Q: What is the target, and where does the antibody sit on it?

A: It is a DUF2470 domain-containing protein from Chloroflexota, possibly just one domain of it. The modelled site spans several strands, neighbouring loops and a short helix.

Q: Here are the sequences, numbered sequentially along each chain rather than by an antibody scheme.

Target: MCTMIAERASIQGSGKTEKAWISIDSCDIYYDHPDHVDSEHAITLSFSNQIDPINSRISLELTPESAKEIITKIKAALSKGDSLER

Starting antibody Fv: VH: QVQLQESGPGLVKPSETLSLTCTVSGGSLLSRDYGGGWIRQPPGKGLEWIGSIYRRGRTNYNPSLKSRVTISVDTSKNQFSLKMNSMTAADTAVYYCARIFIFLSPKNVNIPYELFDYWGQGTLVTVSS VL: QSALTQPPSVSGAPGQRVAISCTGSSANIGAGGGVHWYQQLPRTAPKLLIYGNNIRLSGVPDRFSGSQSGTSASLVITGLQPEDEADYFCQSTESSTRRLVFGTGTKVTVL

Folding the sequences together gives this model.
Amino acid sequence: MCTMIAERASIQGSGKTEKAWISIDSCDIYYDHPDHVDSEHAITLSFSNQIDPINSRISLELTPESAKEIITKIKAALSKGDSLER
Amino acid sequence: QVQLQESGPGLVKPSETLSLTCTVSGGSLLSRDYGGGWIRQPPGKGLEWIGSIYRRGRTNYNPSLKSRVTISVDTSKNQFSLKMNSMTAADTAVYYCARIFIFLSPKNVNIPYELFDYWGQGTLVTVSS
Amino acid sequence: QSALTQPPSVSGAPGQRVAISCTGSSANIGAGGGVHWYQQLPRTAPKLLIYGNNIRLSGVPDRFSGSQSGTSASLVITGLQPEDEADYFCQSTESSTRRLVFGTGTKVTVL
Repeated sequence: MCTMIAERASIQGSGKTEKAWISIDSCDIYYDHPDHVDSEHAITLSFSNQIDPINSRISLELTPESAKEIITKIKAALSKGDSLER
Repeated sequence: QVQLQESGPGLVKPSETLSLTCTVSGGSLLSRDYGGGWIRQPPGKGLEWIGSIYRRGRTNYNPSLKSRVTISVDTSKNQFSLKMNSMTAADTAVYYCARIFIFLSPKNVNIPYELFDYWGQGTLVTVSS
Repeated sequence: QSALTQPPSVSGAPGQRVAISCTGSSANIGAGGGVHWYQQLPRTAPKLLIYGNNIRLSGVPDRFSGSQSGTSASLVITGLQPEDEADYFCQSTESSTRRLVFGTGTKVTVL
């Protein structure tokens, strides 16, 4: 049996679909085979609301390199925001 | 709106092979979040899971039927199919296709829940000599 | 062949409460496999009612509720209505094999 690599972050936010902004409270993070990216492996971010999982899913597939770049730039943006102190 | 429709013969002779196709419209067929399944219900009886198909063509079958069941997918037509060999009178049932919704347990990210969120109307298959 | 066990029938008068048990094993419900409930009206396909133990599908009346504890689950219908007369099936997943398993089915009769 293949072991699925999945992590979960508990979050607070919203995401925009084509129809509306939806509330999200969870992000599942997979490392396995992508369906829509030309790479042997990918990071998939699956955002959802656990109150209504069926109707609240937003997903991204990223190459591992793109995922690392996003982590780096998120850290940089948060660091700049902290330096603005309020 | 997601819709599923079974198609195939309603009458099969004993020892022959049943072949059914499920056409999915208005939504995803196979992805991380969705699979396809076949379920049957003999007249007046309960539901029996036959098997499922998932992204990348992976299948899982009811052990009692596995030796004679094959499920396949045609992604270009948004269809998945059931073949069941060596039919007998005991296989007379309504056959349903259904979409499987997959999400990870709120309590344990390592445990996927799998459930049938949309069902076809069902097709009666009679095995008669 | 490991079906989940349900009572064959339950009944109640309009306005009453009925409960449908779904008993599994340490391999499915007891391993955290989740429980989902389907309503089957006469001569129709089943339809999803509750999933993930207790999440009501949009449009399902709040008189339907689900719960899970140990190796068992329960569907409760309060304020029983004539249109609730149907067959009800639970379903879970055997965690180690991902095999799907249905309950034996319960006929709800409204007296």

What kind of evidence is there on its mutants?

A: All the structures and binding effects come from computation, not measurement. Each mutant is compared with the parent sequence, meaning the best design so far.

Q: Light-chain Tyr51 hydrogen-bonds to target Asp52 and the Ile54 backbone, and rests against Pro53 and Ile54. What does Tyr51Arg do to binding?

A: It greatly impairs predicted binding. No reliable pose emerges, but arginine probably replaces the ring poorly on this hydrophobic patch.

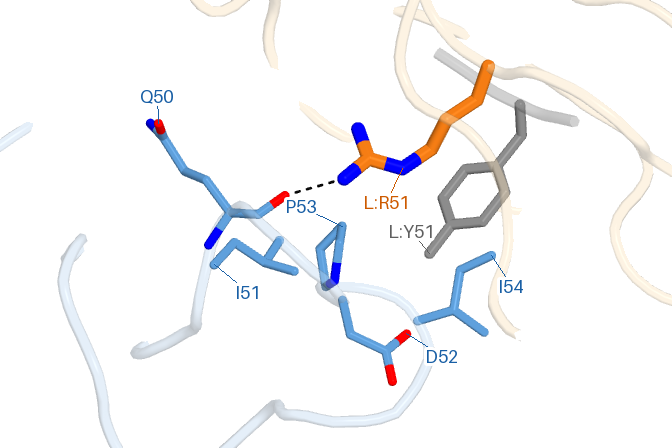
Light-chain Tyr51Arg near target Asp52, Pro53 and Ile54, with the old side chain gray, the new one orange and target residues blue. Dashes in these pictures mark polar contacts in a single prediction; the text counts only contacts that most of the models share.

Q: Heavy-chain Arg32 forms a salt bridge with target Asp32, while heavy-chain Phe103 and Leu104 touch target Pro53 and Tyr30, respectively. Would Arg32Asp, Phe103Leu and Leu104Ile together make binding worse or better?

A: Far worse, by prediction, with no dependable placement. Charge repulsion from target Asp32 is plausible, though the three effects cannot be separated.

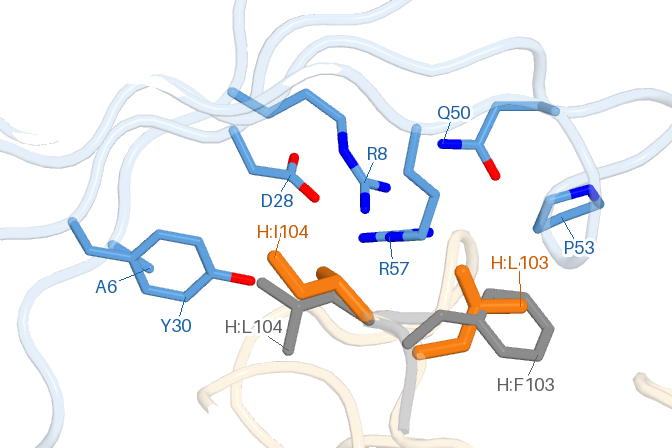
Heavy-chain Leu104Ile and Phe103Leu, overlaid on the parent's pose near target Tyr30 and Pro53.

Q: Heavy-chain Asp33 pairs with target Arg57, heavy-chain Phe103 meets target Pro53, and heavy-chain Lys107 grazes target Arg8. With Asp33Gln, Phe103Glu and Lys107Ser, is the antibody less sticky?

A: Yes, much less sticky in the model, and its pose is uncertain. Putting a charge against the nonpolar proline may contribute.

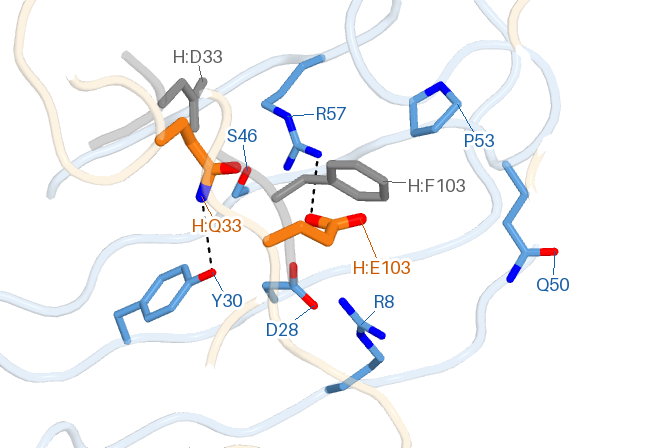
Heavy-chain Phe103Glu and Asp33Gln near target Pro53 and Arg57.

Q: Heavy-chain Arg56, in CDR-H2, lies against target His33. Explain what Arg56Tyr does.

A: It impairs predicted binding. Tyrosine still touches His33, so the contacts do not explain the loss; perhaps a positive charge suits the nearby target Asp35.

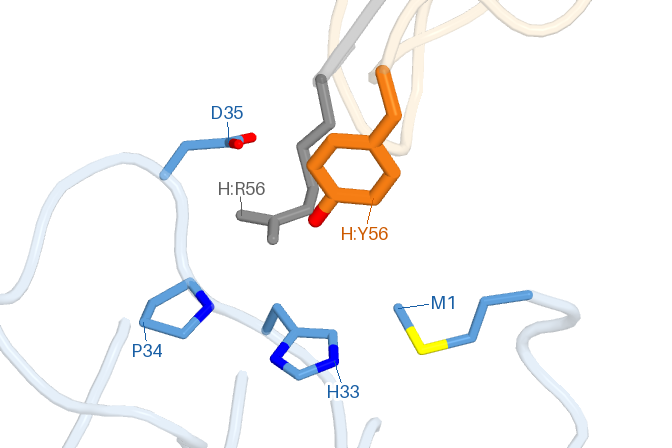
Heavy-chain Arg56Tyr beside target His33, Pro34 and Asp35.

Q: Besides its salt bridge, heavy-chain Arg32 in CDR-H1 leans on target Tyr30 and Thr44 and hydrogen-bonds to the latter. Would Arg32Met alone be worse or better?

A: Worse, as computed. Methionine keeps only the Tyr30 contact, suggesting that arginine's charged tip matters beyond the packing its long stem provides.

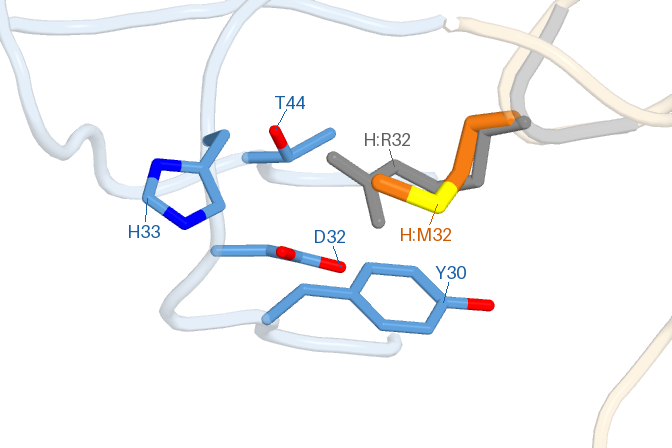
Heavy-chain Arg32Met with target Tyr30, Asp32 and Thr44.

Q: Heavy-chain Leu115, in CDR-H3, has no consistent target contact. Does Leu115Phe make the antibody less sticky?

A: Yes, it is predicted to be less sticky. The new ring reaches target Ile54, and heavy-chain Phe103 gains target Gln50. However, light-chain Tyr51 loses its hydrogen bond to the Ile54 backbone, and heavy-chain Leu104 leaves target Asp28. The extra bulk may displace useful neighbours.

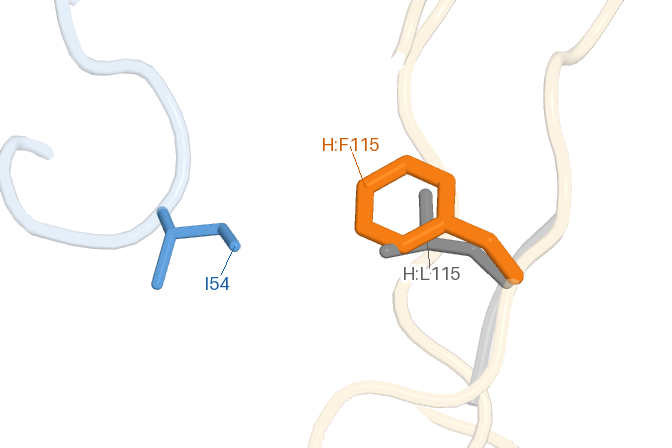
Heavy-chain Leu115Phe beside target Ile54.

Q: Heavy-chain Asp33, in CDR-H1, lies against target Arg57 in a salt bridge. How does Asp33Tyr affect binding?

A: It enhances predicted binding, and this becomes the parent sequence. Tyrosine contacts target Ser46, Arg57 and Ser59, hydrogen-bonding to both serines. New hydrogen bonds also join the heavy-chain Arg32 backbone to target Asp35 and heavy-chain Tyr34 to target Arg57, although heavy-chain Phe101 loses Arg57. The ring's reach and hydroxyl apparently outweigh the salt bridge.

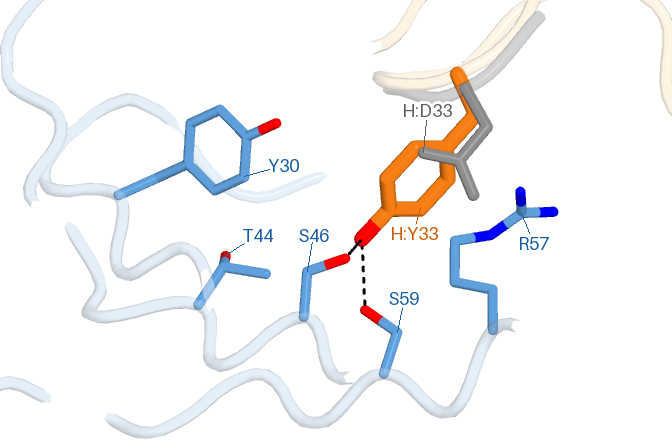
Heavy-chain Asp33Tyr with target Ser46, Arg57 and Ser59.

Q: Heavy-chain Arg32 engages target Tyr30, Asp32, Asp35 and Thr44, whereas heavy-chain Tyr54 and Ile111 have no stable target partners. Would Arg32Lys, Tyr54Phe and Ile111Leu make binding worse or better?

A: Far worse in the prediction, with no trustworthy pose. Lysine keeps the charge but may miss arginine's hydrogen-bond geometry. The other two mutations could also matter.

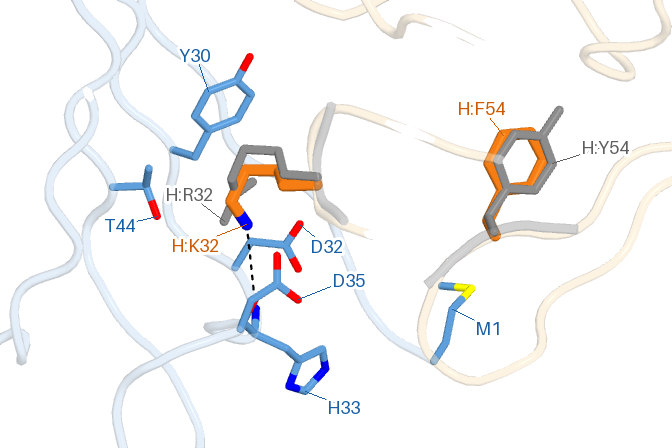
Heavy-chain Arg32Lys and Tyr54Phe with target Tyr30, Asp32, Asp35 and Thr44.

Q: Heavy-chain Ser105 and Pro106 hydrogen-bond through their backbones to target Arg8, which heavy-chain Lys107 brushes. Is the Ser105Glu, Pro106Ser and Lys107Arg mutant less sticky?

A: Yes, it is expected to be far less sticky. Its contacts are unresolved, but losing proline might loosen the loop that presents those backbone groups.

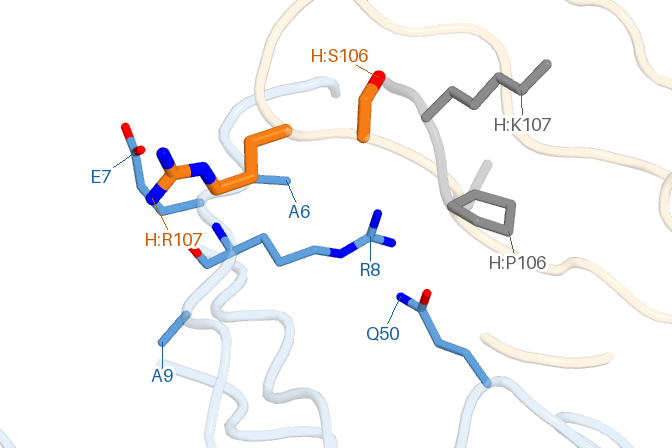
Heavy-chain Lys107Arg and Pro106Ser, overlaid on the parent's pose near target Glu7 and Arg8.

Q: Heavy-chain Phe101, in CDR-H3, covers target Pro53 and Ile54. Explain the effect of Phe101Val.

A: It enhances computed binding and joins Asp33Tyr in the parent sequence. Valine retains only Ile54, but the heavy-chain Ile102 backbone now hydrogen-bonds to target Arg57, which loses its bond to heavy-chain Tyr34. Heavy-chain Phe103 also reaches target Ile54. A smaller side chain may let the loop settle more snugly.

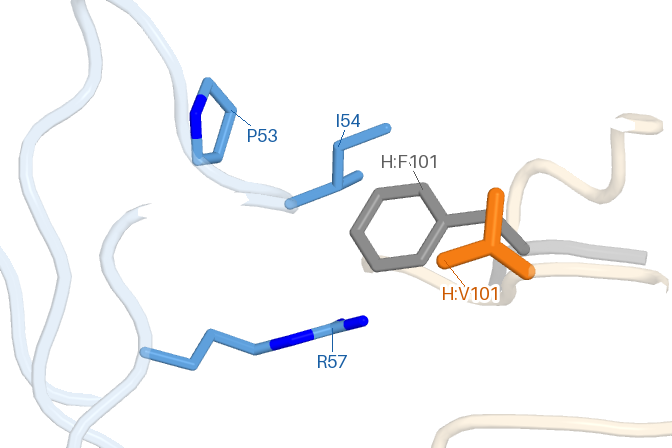
Heavy-chain Phe101Val near target Pro53, Ile54 and Arg57.

Q: Heavy-chain Arg32 bridges to target Asp32, while heavy-chain Val101 and light-chain Tyr51 share target Ile54. Would heavy-chain Arg32Tyr and Val101Leu with light-chain Tyr51Val be worse or better?

A: Predicted binding is far worse, and no clear pose forms. Losing both the salt bridge and the light-chain hydroxyl could weaken two parts of the interface at once.

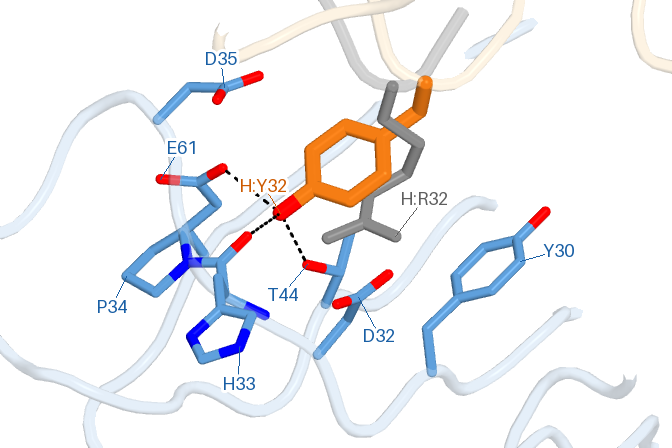
Heavy-chain Arg32Tyr near target Tyr30, Asp32 and Thr44.

Q: Heavy-chain Pro112, in CDR-H3, makes no lasting target contact. Does Pro112Ile reduce stickiness?

A: No, it is about equally sticky in the model, and is not kept. Isoleucine touches target Met4, but that contact apparently adds little.

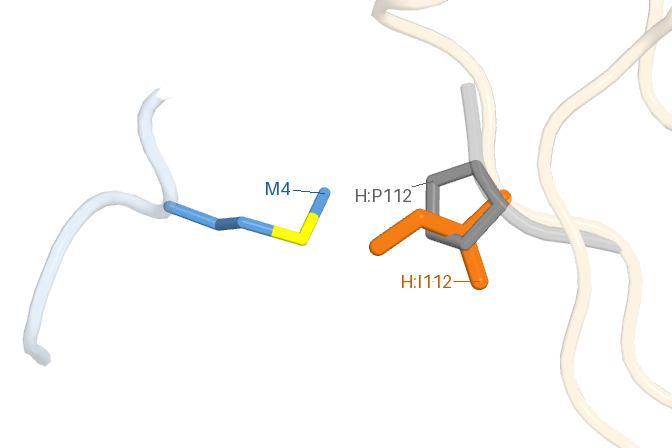
Heavy-chain Pro112Ile beside target Met4.

Q: Heavy-chain Arg55, in CDR-H2, forms salt bridges with target Asp32 and Asp35 and a hydrogen bond to the His33 backbone. What does Arg55Met do?

A: It severely impairs predicted binding. Methionine only skims target His33 and Asp35. This acidic patch seems to need a positive hydrogen-bond donor, and length alone is no substitute.

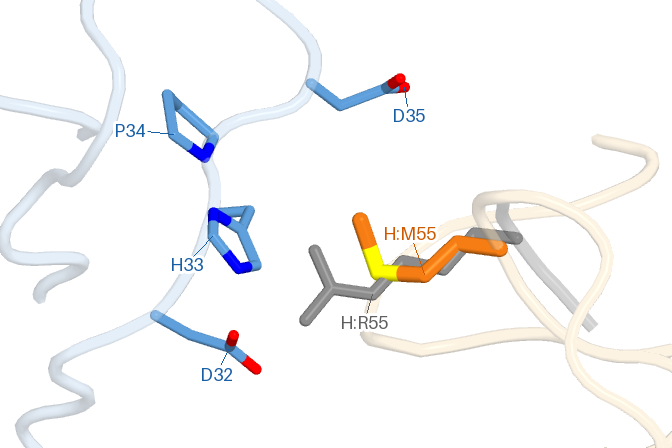
Heavy-chain Arg55Met with target Asp32, His33 and Asp35.

Q: Heavy-chain Arg32 and Arg55 both pair with target Asp32, and heavy-chain Tyr33 bonds to target Ser46 and Ser59. Hypothetically, are Arg32Pro, Tyr33Asp and Arg55His together worse or better?

A: Far worse, as modelled, with no credible pose. Removing both arginines while undoing the tyrosine gain probably dismantles much of the polar network.

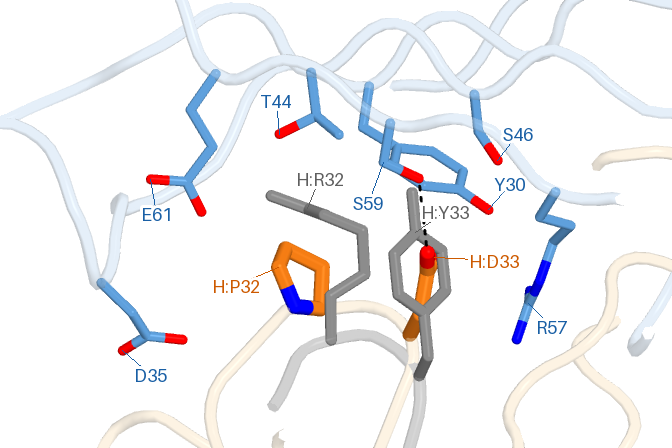
Heavy-chain Arg32Pro and Tyr33Asp near target Tyr30, Ser46, Arg57 and Ser59.

Q: Heavy-chain Leu104 sits against target Asp28 and Tyr30, with its backbone bonded to Arg8. Is Leu104Met less sticky?

A: No, predicted stickiness is about equal, so leucine stays. Methionine keeps Tyr30 and Arg8 and trades Asp28 for target Met4, while heavy-chain Val109 picks up Asp28. The exchange seems to balance out.

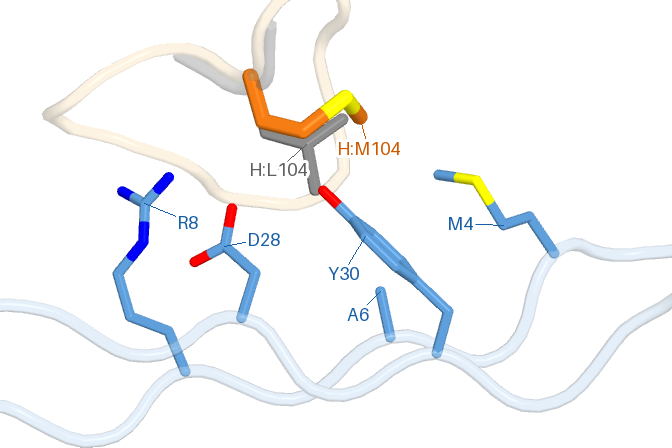
Heavy-chain Leu104Met among target Met4, Arg8, Asp28 and Tyr30.

Q: That same leucine neighbours heavy-chain Phe103, which touches target Pro53 and Ile54; heavy-chain Gly36 has no regular target contact. Explain what Gly36Leu, Phe103Tyr and Leu104Tyr do together.

A: They enhance predicted binding, and all enter the parent sequence. Leu36 stays off the target and Tyr103 keeps the same partners. Tyr104 meets target Met4 and Tyr30, retaining the backbone bond to Arg8. Broader aromatic packing or firmer internal support might help, but the contacts single out no cause.

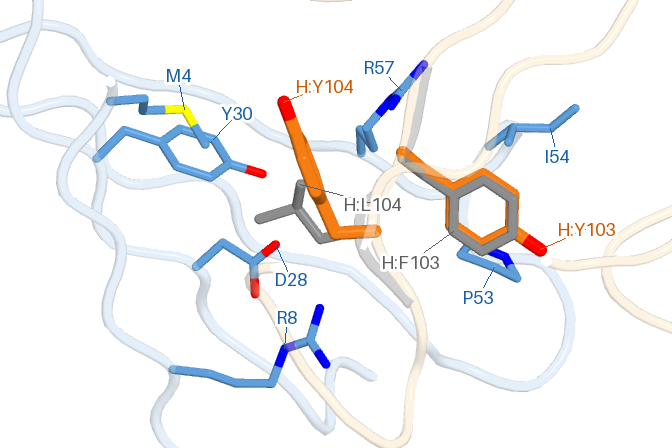
Heavy-chain Leu104Tyr and Phe103Tyr with target Met4, Tyr30, Pro53 and Ile54.

Q: Heavy-chain Ser31 and Tyr34 lightly touch target Asp35 and Arg57, respectively, and heavy-chain Arg56 rests on target His33. Do Ser31Lys, Tyr34Arg and Arg56Thr make binding worse or better?

A: Far worse by computation, leaving the pose undetermined. Repulsion between the new arginine and target Arg57 is one possibility, and losing heavy-chain Arg56 is another.

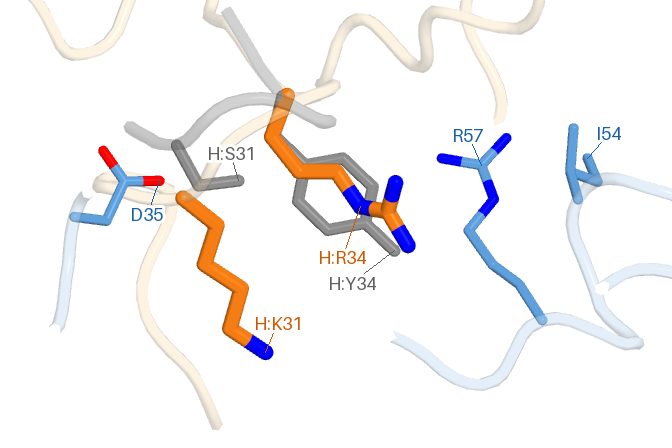
Heavy-chain Tyr34Arg and Ser31Lys near target Asp35 and Arg57.

Q: Heavy-chain Arg32, Tyr34 and Pro106 respectively pair with target Asp32, graze Arg57 and bond to Arg8. With Arg32Trp, Tyr34Arg and Pro106Ser, is the antibody less sticky?

A: Yes, far less sticky in the prediction. Without a reliable pose the cause is uncertain, though bulky, neutral tryptophan cannot supply the salt bridge.

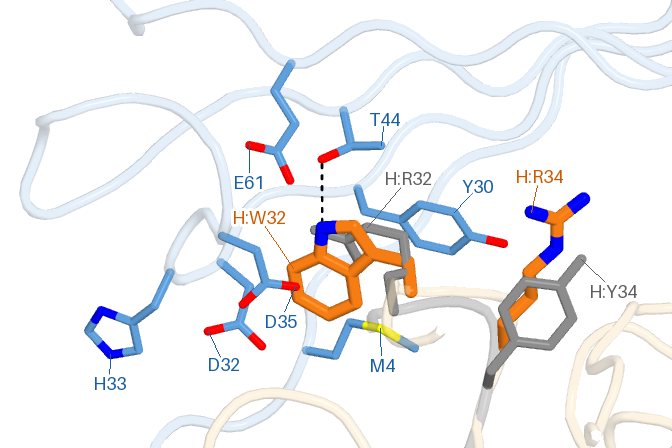
Heavy-chain Arg32Trp and Tyr34Arg with target Tyr30, Asp32 and Asp35.

Q: Which design comes out best overall?

A: The one with heavy-chain Asp33Tyr, Gly36Leu, Phe101Val, Phe103Tyr and Leu104Tyr and an unchanged light chain. Its predicted binding is far better than the starting antibody's, and its interface is confidently modelled.

Its sequence: VH: QVQLQESGPGLVKPSETLSLTCTVSGGSLLSRYYGLGWIRQPPGKGLEWIGSIYRRGRTNYNPSLKSRVTISVDTSKNQFSLKMNSMTAADTAVYYCARIVIYYSPKNVNIPYELFDYWGQGTLVTVSS VL: QSALTQPPSVSGAPGQRVAISCTGSSANIGAGGGVHWYQQLPRTAPKLLIYGNNIRLSGVPDRFSGSQSGTSASLVITGLQPEDEADYFCQSTESSTRRLVFGTGTKVTVL

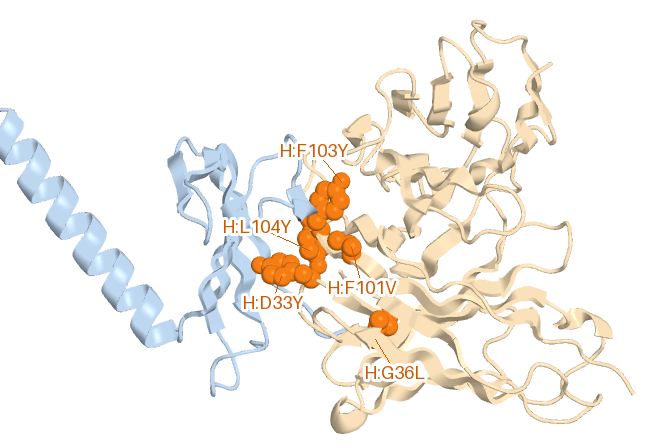
The whole final complex, with the target pale blue, the antibody pale orange and side chains that differ from the start as orange spheres.

Q: So what does this target want from a binder?

A: The predictions favor arginines at heavy-chain 32 and 55, facing target Asp32 and Asp35, with heavy-chain Arg56 alongside. They favor tyrosine at heavy-chain 33, reaching target Ser46 and Ser59, and at light-chain 51, combining hydrogen bonds with packing against target Pro53 and Ile54.

In CDR-H3, they favor compact valine at 101 and a backbone at 104 to 106 placed to bond with target Arg8. Tyrosines at heavy-chain 103 and 104 suit the nonpolar surfaces, though their benefit appears only jointly with heavy-chain Leu36.

They argue against removing those arginines or the light-chain tyrosine, and against phenylalanine's bulk at heavy-chain 115, where a new contact comes at the cost of existing ones.